# Shaping a minibinder for an HxlR family regulator

Our target was an HxlR family transcriptional regulator from Actinomycetes.

Target sequence: MKRASGKSTCPVNFGLEAFGDPWSLLVVRDVVYFGKHTFNEFLAGDEAISPSVLSARLDSLTDAGILRRSPDPVDRRRVRYDLTERGLGLIPIMVEIAEWSAAHDPDTGAPADWIALVRENKPEMVRRYAETVRRGGSVFVGDDSVLAQVQALGA

Starting binder sequence: EDEKITWKELQELAEGYRRGDNSPEYKEKAKILEEKAEKDPGNLLSIVLRYVIFMIFRALERALR

All structures and changes in binding described here were computed, and none was checked by experiment.

## Behind the binding face

We began with E34→M, in the binder's second helix, where the glutamate had no lasting contact with the target. Predicted affinity increased, and this mutant became the working design. The methionine made no lasting contact either, so the interface offered no direct explanation. Perhaps it suited the binder's own fold.

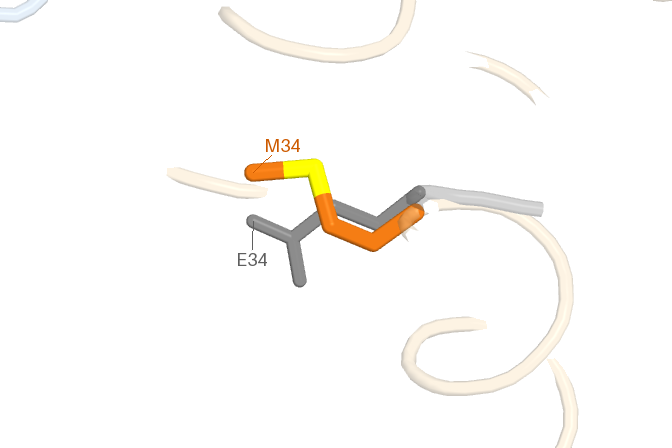
E34→M, with the old side chain in gray and the new in orange; target residues, blue in other views, are too distant to appear. Only one of the repeated predictions is pictured each time, with dashes for its possible hydrogen bonds; some don't hold up in repeat predictions, and the text doesn't count them.

## Around the target's F34, D46 and F140

Next came Q11→Y and Y17→I in helix 1, with F54→Y in helix 3. Q11 had hydrogen-bonded to the backbone of target F140 and G142. Y17 had lain against target F34 and K36 while hydrogen-bonding to D46, and F54 had rested on target G109. This mutant was predicted to bind far more weakly, and it could not be placed reliably on the target. Isoleucine lacks the hydroxyl of tyrosine, so lost hydrogen bonding was one plausible cause, though any of the three mutations could have contributed.

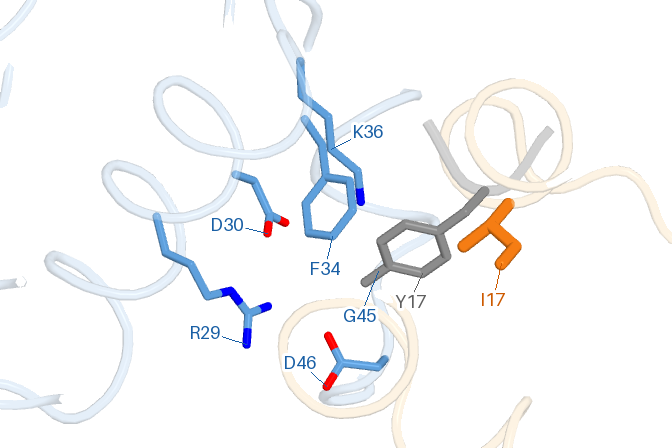
Y17→I, overlaid on the working design's pose, near target F34, K36 and D46.

Within helix 3, we then had V48→T, Y51→W and A59→K. V48 had touched target F140 and L147, Y51 had sat among target F34, G109, P111 and F140, and A59 had grazed the target from A44 to D46. Predicted affinity decreased sharply. T48 kept the same neighbors, and K59 only brushed target D46. W51 reached target W114 but gave up F34 and G109. The larger ring may have fitted poorly, or the threonine hydroxyl may have been costly in nonpolar surroundings.

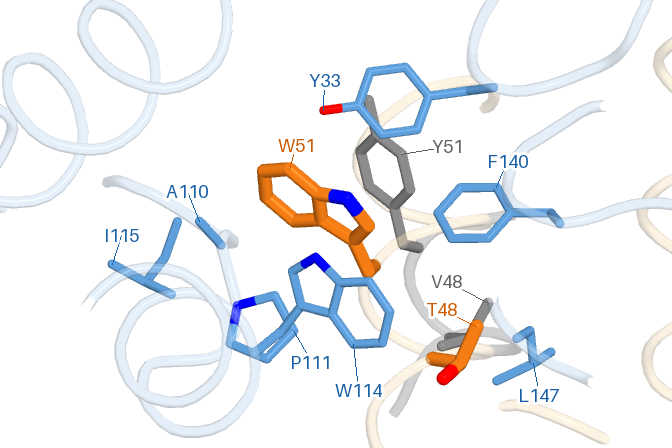
Y51→W and V48→T, with target P111, W114, F140 and L147.

V52→T altered a single helix 3 residue that had only skimmed target F34. The result was expected to be a much weaker binder, with no dependable binding arrangement. Threonine is about the size of valine but trades a methyl for a hydroxyl, so added polarity may have been unwelcome with the neighboring side chains as they then stood. So faint a contact hardly explained a loss this large.

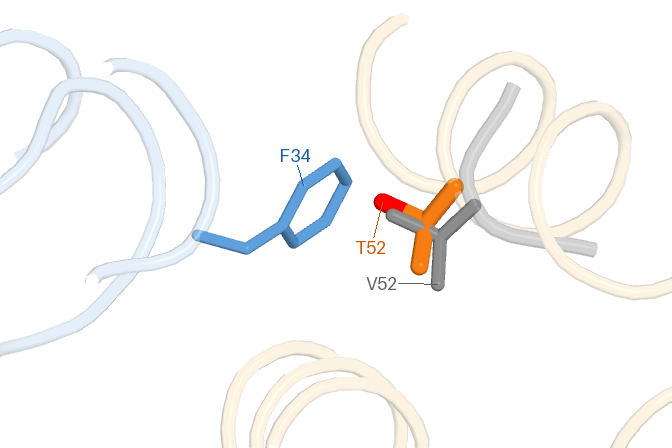
V52→T beside target F34.

Another mutant touched all three helices, with A14→L, A30→V and M55→R. A14 had just reached target V141, A30 had no regular partner on the target, and M55 had nestled against target R29, F34 and D46. Here predicted affinity decreased. L14 now met target F140 and V141, while V30 stayed out of the interface. R55 brought its positive charge close to target R29, and the binder's R18 lost a salt bridge to target E41. Charge repulsion was a reasonable suspect, although this mutant did not isolate it.

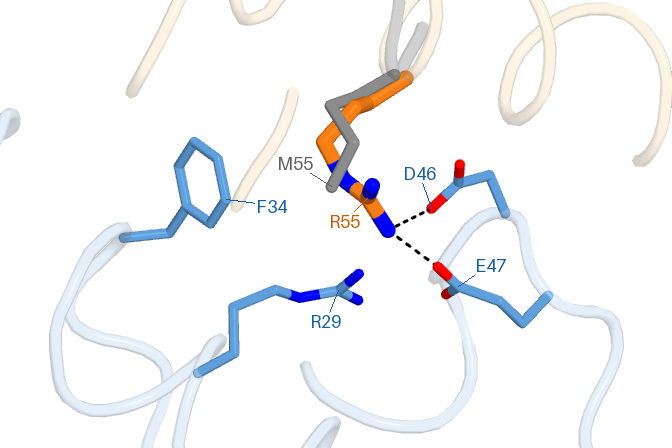
M55→R among target R29, F34, D46 and E47.

What about R18→F, F54→Y and R58→S together? In helix 1, R18 had lain along target G35 and K36 and paired with E41. In helix 3, F54 had covered target G109, and R58 had lightly touched target D46 and E47. The combination was predicted to bind much more weakly. No trustworthy complex emerged, but removing two arginines near acidic target residues probably sacrificed some electrostatic attraction.

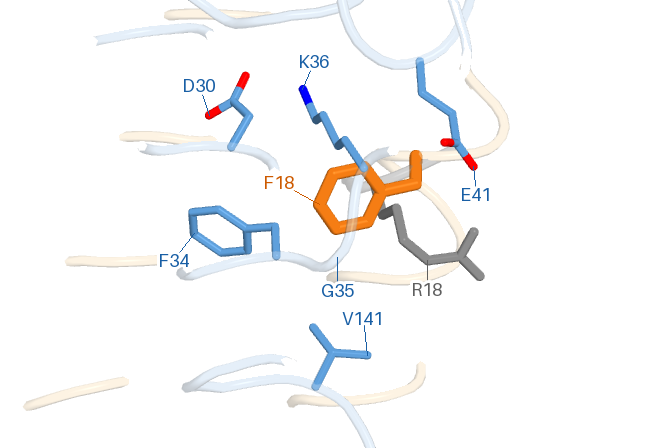
R18→F, superimposed on the working design's pose, near target G35, K36 and E41.

## The patch at target L147 and its neighbors

Y17→A, L45→V and I47→V each made a side chain smaller. Y17 had linked target F34, K36 and D46. Early in helix 3, L45 had leaned on target L147 and Q151, and I47 on target P111 and D113. A large decrease in predicted affinity followed, and the binder's position became uncertain. Trimming all three may have left gaps across the interface, and alanine could not supply the tyrosine's side-chain hydrogen bonds.

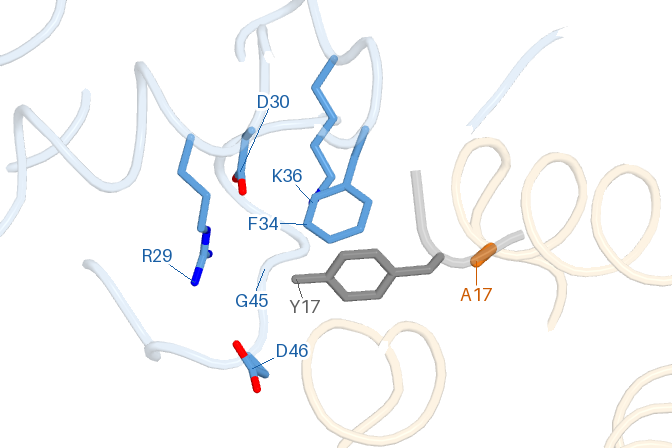
Y17→A, with target F34, K36, G45 and D46.

We turned to W7→H, Y17→E and R18→M, all in helix 1. W7 had hydrogen-bonded to target D143 while lying against L147 and A148. Y17 had hydrogen-bonded to target D46, and R18 had paired with target E41. This mutant was expected to be a far weaker binder. With no reliable complex to inspect, we could only infer why: it shrank a broad ring, removed a positive charge, and introduced a negative one where the binder had faced an aspartate.

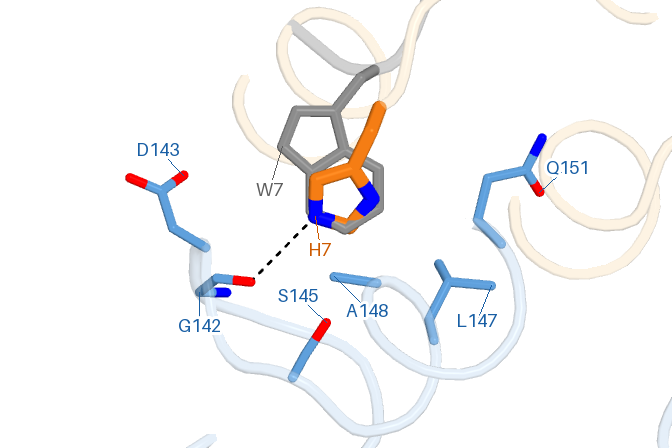
W7→H near target D143, L147 and A148.

M55→H, on its own, replaced the methionine that lay against target R29, F34 and D46. The mutant was predicted to bind more weakly. Histidine still touched target F34 and even gained a hydrogen bond to D46, but contact with R29 disappeared. Elsewhere, the binder's E15 left target V141, and R18 lost its salt bridge. The new hydrogen bond apparently did not make up for the flexible, nonpolar fit of methionine.

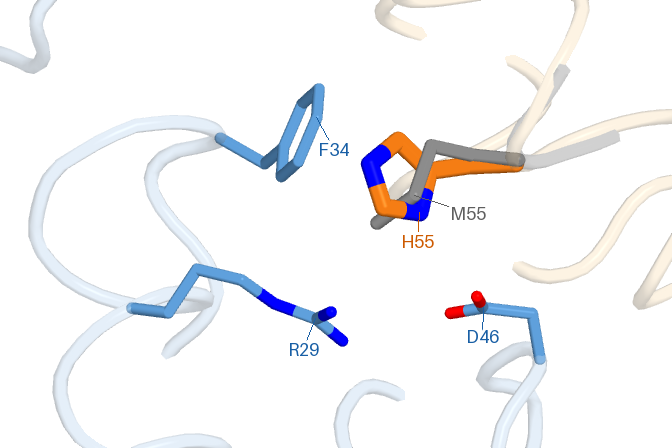
M55→H beside target R29, F34 and D46.

Then came W7→Y, L44→F and F54→K. W7 had engaged target D143, L147 and A148; L44, in helix 3, had met target W114 and L147; and F54 had lain over target G109. Predicted affinity decreased steeply, and the model found no convincing placement. Reshaping two side chains around target L147 may have spoiled their fit, but losing the ring at binder position 54 was also a candidate.

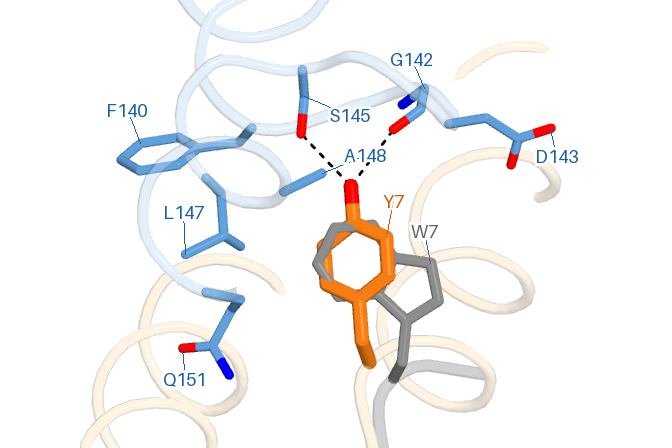
W7→Y, with target F140, D143, L147 and A148.

The next mutant carried E3→D, W7→K and R18→A. E3 had sat in a binder loop without a consistent target contact, whereas W7 had covered target L147 and A148, and R18 had reached target E41. Much weaker binding was predicted, with no clear docking position. The loss of the tryptophan's flat surface and the arginine's salt bridge seemed a likelier cause than the small change in the loop.

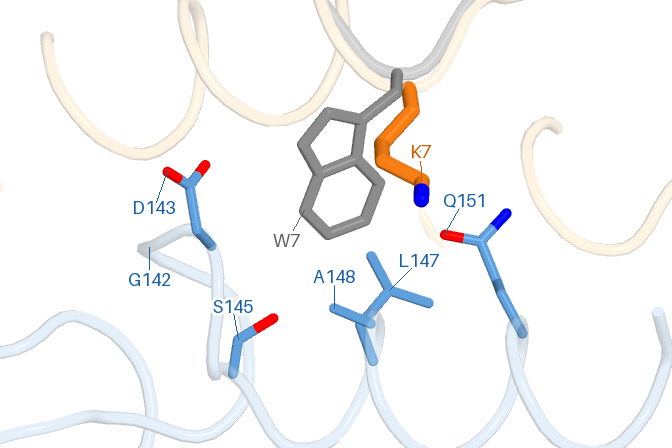
W7→K alongside target D143, L147 and A148.

## The target's loops at G109, D46 and F140

F54→G removed just the helix 3 side chain that had rested on target G109. That alone greatly decreased predicted affinity. G54 had no persistent contact with the target. A target glycine leaves its backbone accessible to a flat ring, and that packing was probably valuable. Glycine may also have made the binder's helix less stable.

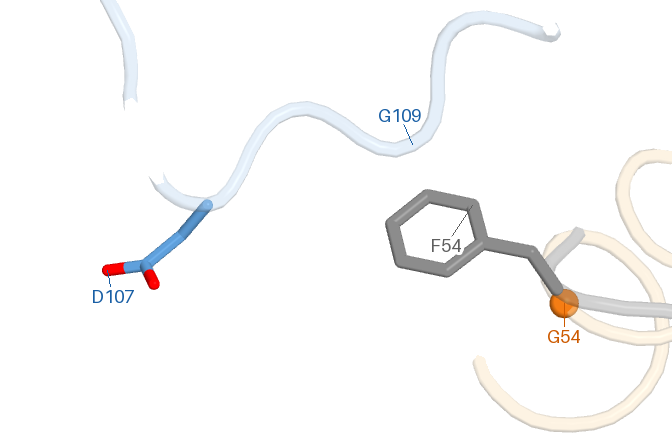
F54→G opposite target D107 and G109.

With M55→K, we were back at the methionine among target R29, F34 and D46. This mutant was expected to be a weaker binder. Lysine formed salt bridges with target D46 and E47, but it also sat near the positive R29, and the binder's R18 again lost its salt bridge. Taken with arginine and histidine, this suggested that the site preferred a nonpolar side chain despite the acids nearby.

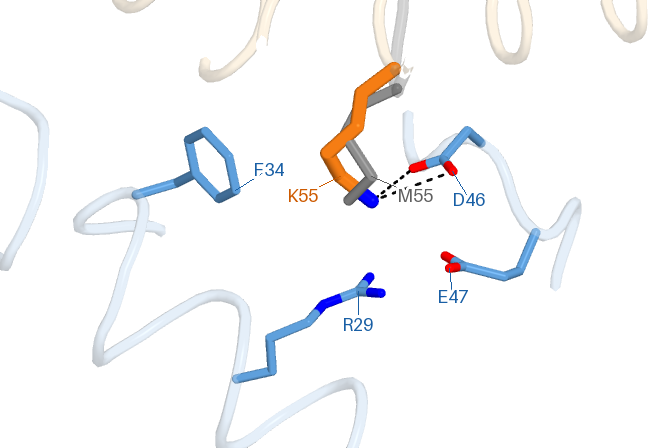
M55→K amid target R29, F34, D46 and E47.

A14→G, L45→I and R58→L arrived together. A14 had brushed target V141, L45 had pressed against target L147 and Q151, and R58 had grazed target D46 and E47. The mutant was predicted to bind far more weakly, and its orientation on the target was unresolved. Glycine and isoleucine favor helices less than the residues they replaced, and leucine removed a charge near two acids. Any of these could have mattered.

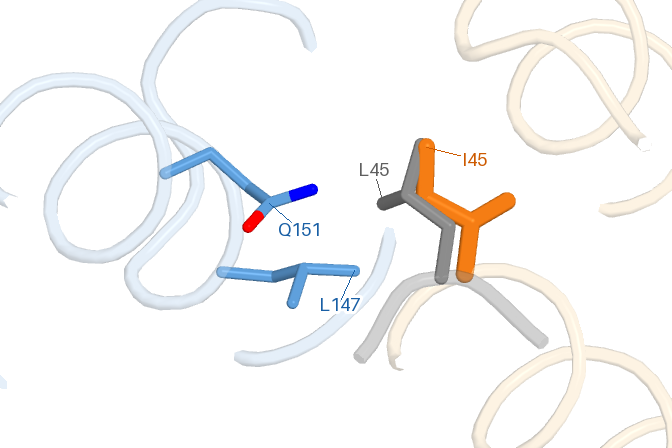
L45→I next to target L147 and Q151.

In Y17→M, R18→H and R58→F, all three original residues had faced target acids: Y17 had hydrogen-bonded to D46, R18 had paired with E41, and R58 had just reached D46 and E47. Predicted affinity decreased by a wide margin. No credible complex was obtained, but the replacements were plausibly poorer partners for those carboxylates.

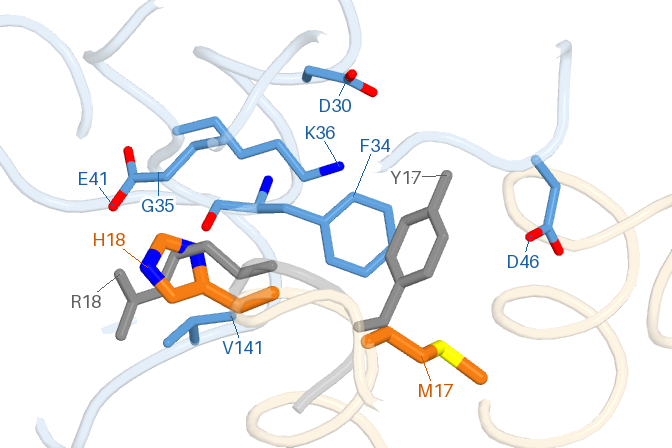
Y17→M and R18→H, with target F34, K36, E41 and D46.

Now consider A14→L, V48→A and V52→T. A14 had made glancing contact with target V141, V48 had sat against target F140 and L147, and V52 had skimmed target F34. This mutant was predicted to bind more tightly and became the working design, adding all three mutations to E34→M.

L14 lay against target F140 and V141, the binder's A48 kept both of the valine's partners, and T52 settled against target F34 and F140. The binder's R50 gained a salt bridge to target D113, while R18 exchanged its salt bridge for a hydrogen bond to the backbone of target F34. Remember that V52→T alone had sharply decreased predicted affinity, and A14→L had appeared in another losing mutant. Enlarging one side chain while shrinking another may have reseated the binder around target F140 and accommodated the threonine. No single mutation could be given the credit.

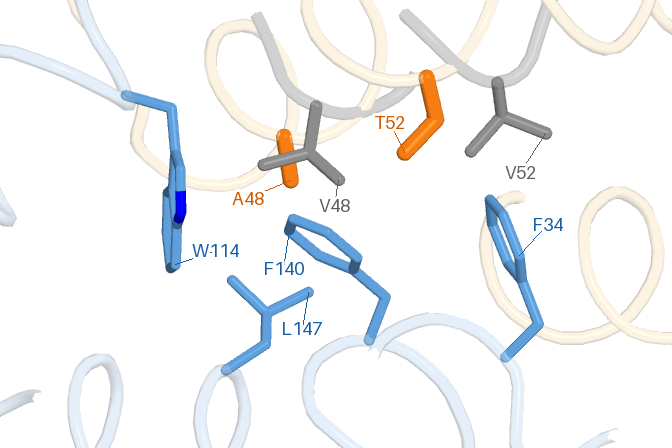
V48→A and V52→T, with target F34, W114, F140 and L147.

## The flank of helix 1 and the site at target R29

On that new background, K8→E reversed a charge in helix 1, where the lysine had no sustained target contact. Predicted affinity was essentially unchanged, and the working design kept K8. Glutamate also stayed clear of the target, which probably explained why its charge mattered so little.

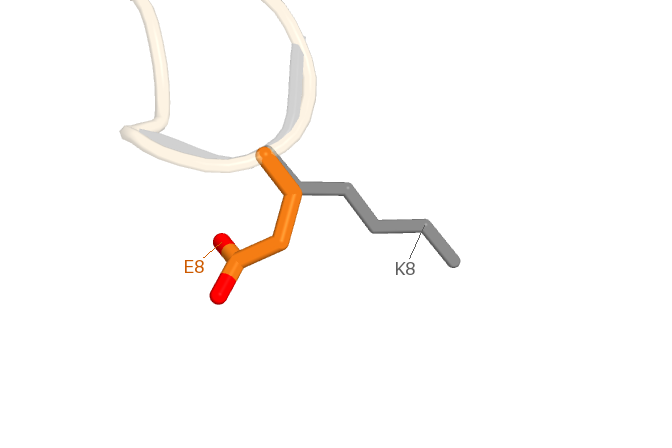
K8→E, with no target residue near enough to be shown.

M55→H then came up again, with the methionine still touching target R29, F34 and D46. Predicted affinity decreased, so M55 stayed. This time histidine kept all three neighbors as well as hydrogen-bonding to target D46. Other contacts shifted: the binder's R18 regained its salt bridge but lost its backbone hydrogen bond, Y51 traded target I115 for P111, and F54 left target A110. In both backgrounds, a rigid polar ring seemed less suitable than methionine.

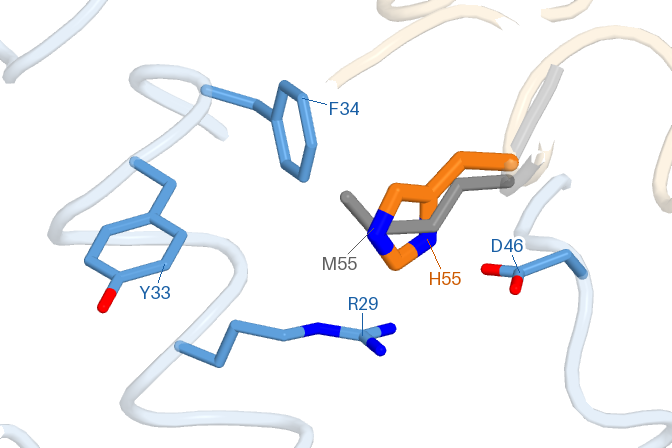
M55→H, with target R29, Y33, F34 and D46.

## The whole interface

The best design overall carried A14→L, E34→M, V48→A and V52→T. It was predicted to bind far more tightly than the starting design, and its interface was modeled with confidence.

Final binder sequence: EDEKITWKELQELLEGYRRGDNSPEYKEKAKILMEKAEKDPGNLLSIALRYTIFMIFRALERALR

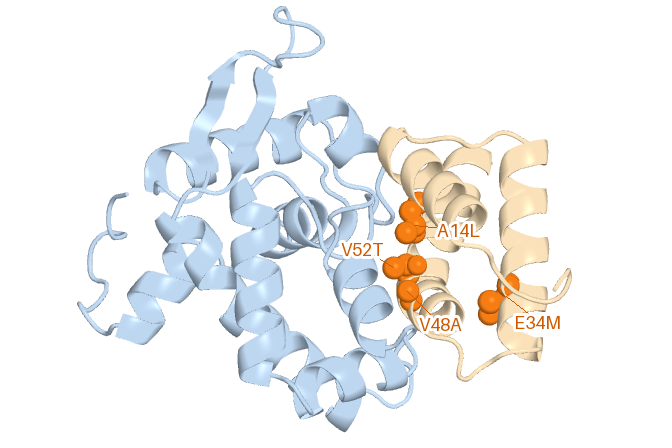
The final complex, with the target in pale blue, the binder in pale orange and the side chains that differ from the start as orange spheres.

So what did this target want from a binder? The predictions favored a largely nonpolar center fitted around target F34, F140 and L147. The binder's L14, A48 and T52 served there as a set, one larger side chain with two small ones. L44, L45 and I47 extended that surface, and Y51 lay against target W114, I115 and F140 while hydrogen-bonding to Y33. Single mutations gave the clearest support for a ring at binder position 54, over target G109, and for flexible, uncharged methionine at 55.

Around that center, the favored design kept polar partners: W7 for target D143, Q11 for the backbone of target F140 and G142, and Y17 for target D46. Arginines at binder positions 18, 50 and 58 lay by target E41, D113 and E47, respectively. These residues were changed only in groups or not at all, so their individual importance remained uncertain.

The predictions argued against stripping away those aromatic and polar contacts, placing glycine at 54, putting a basic residue or histidine at 55, and introducing T52 without its accompanying mutations. Above all, they favored side chains that fitted well together, and an extra hydrogen bond or salt bridge was no guarantee of higher predicted affinity.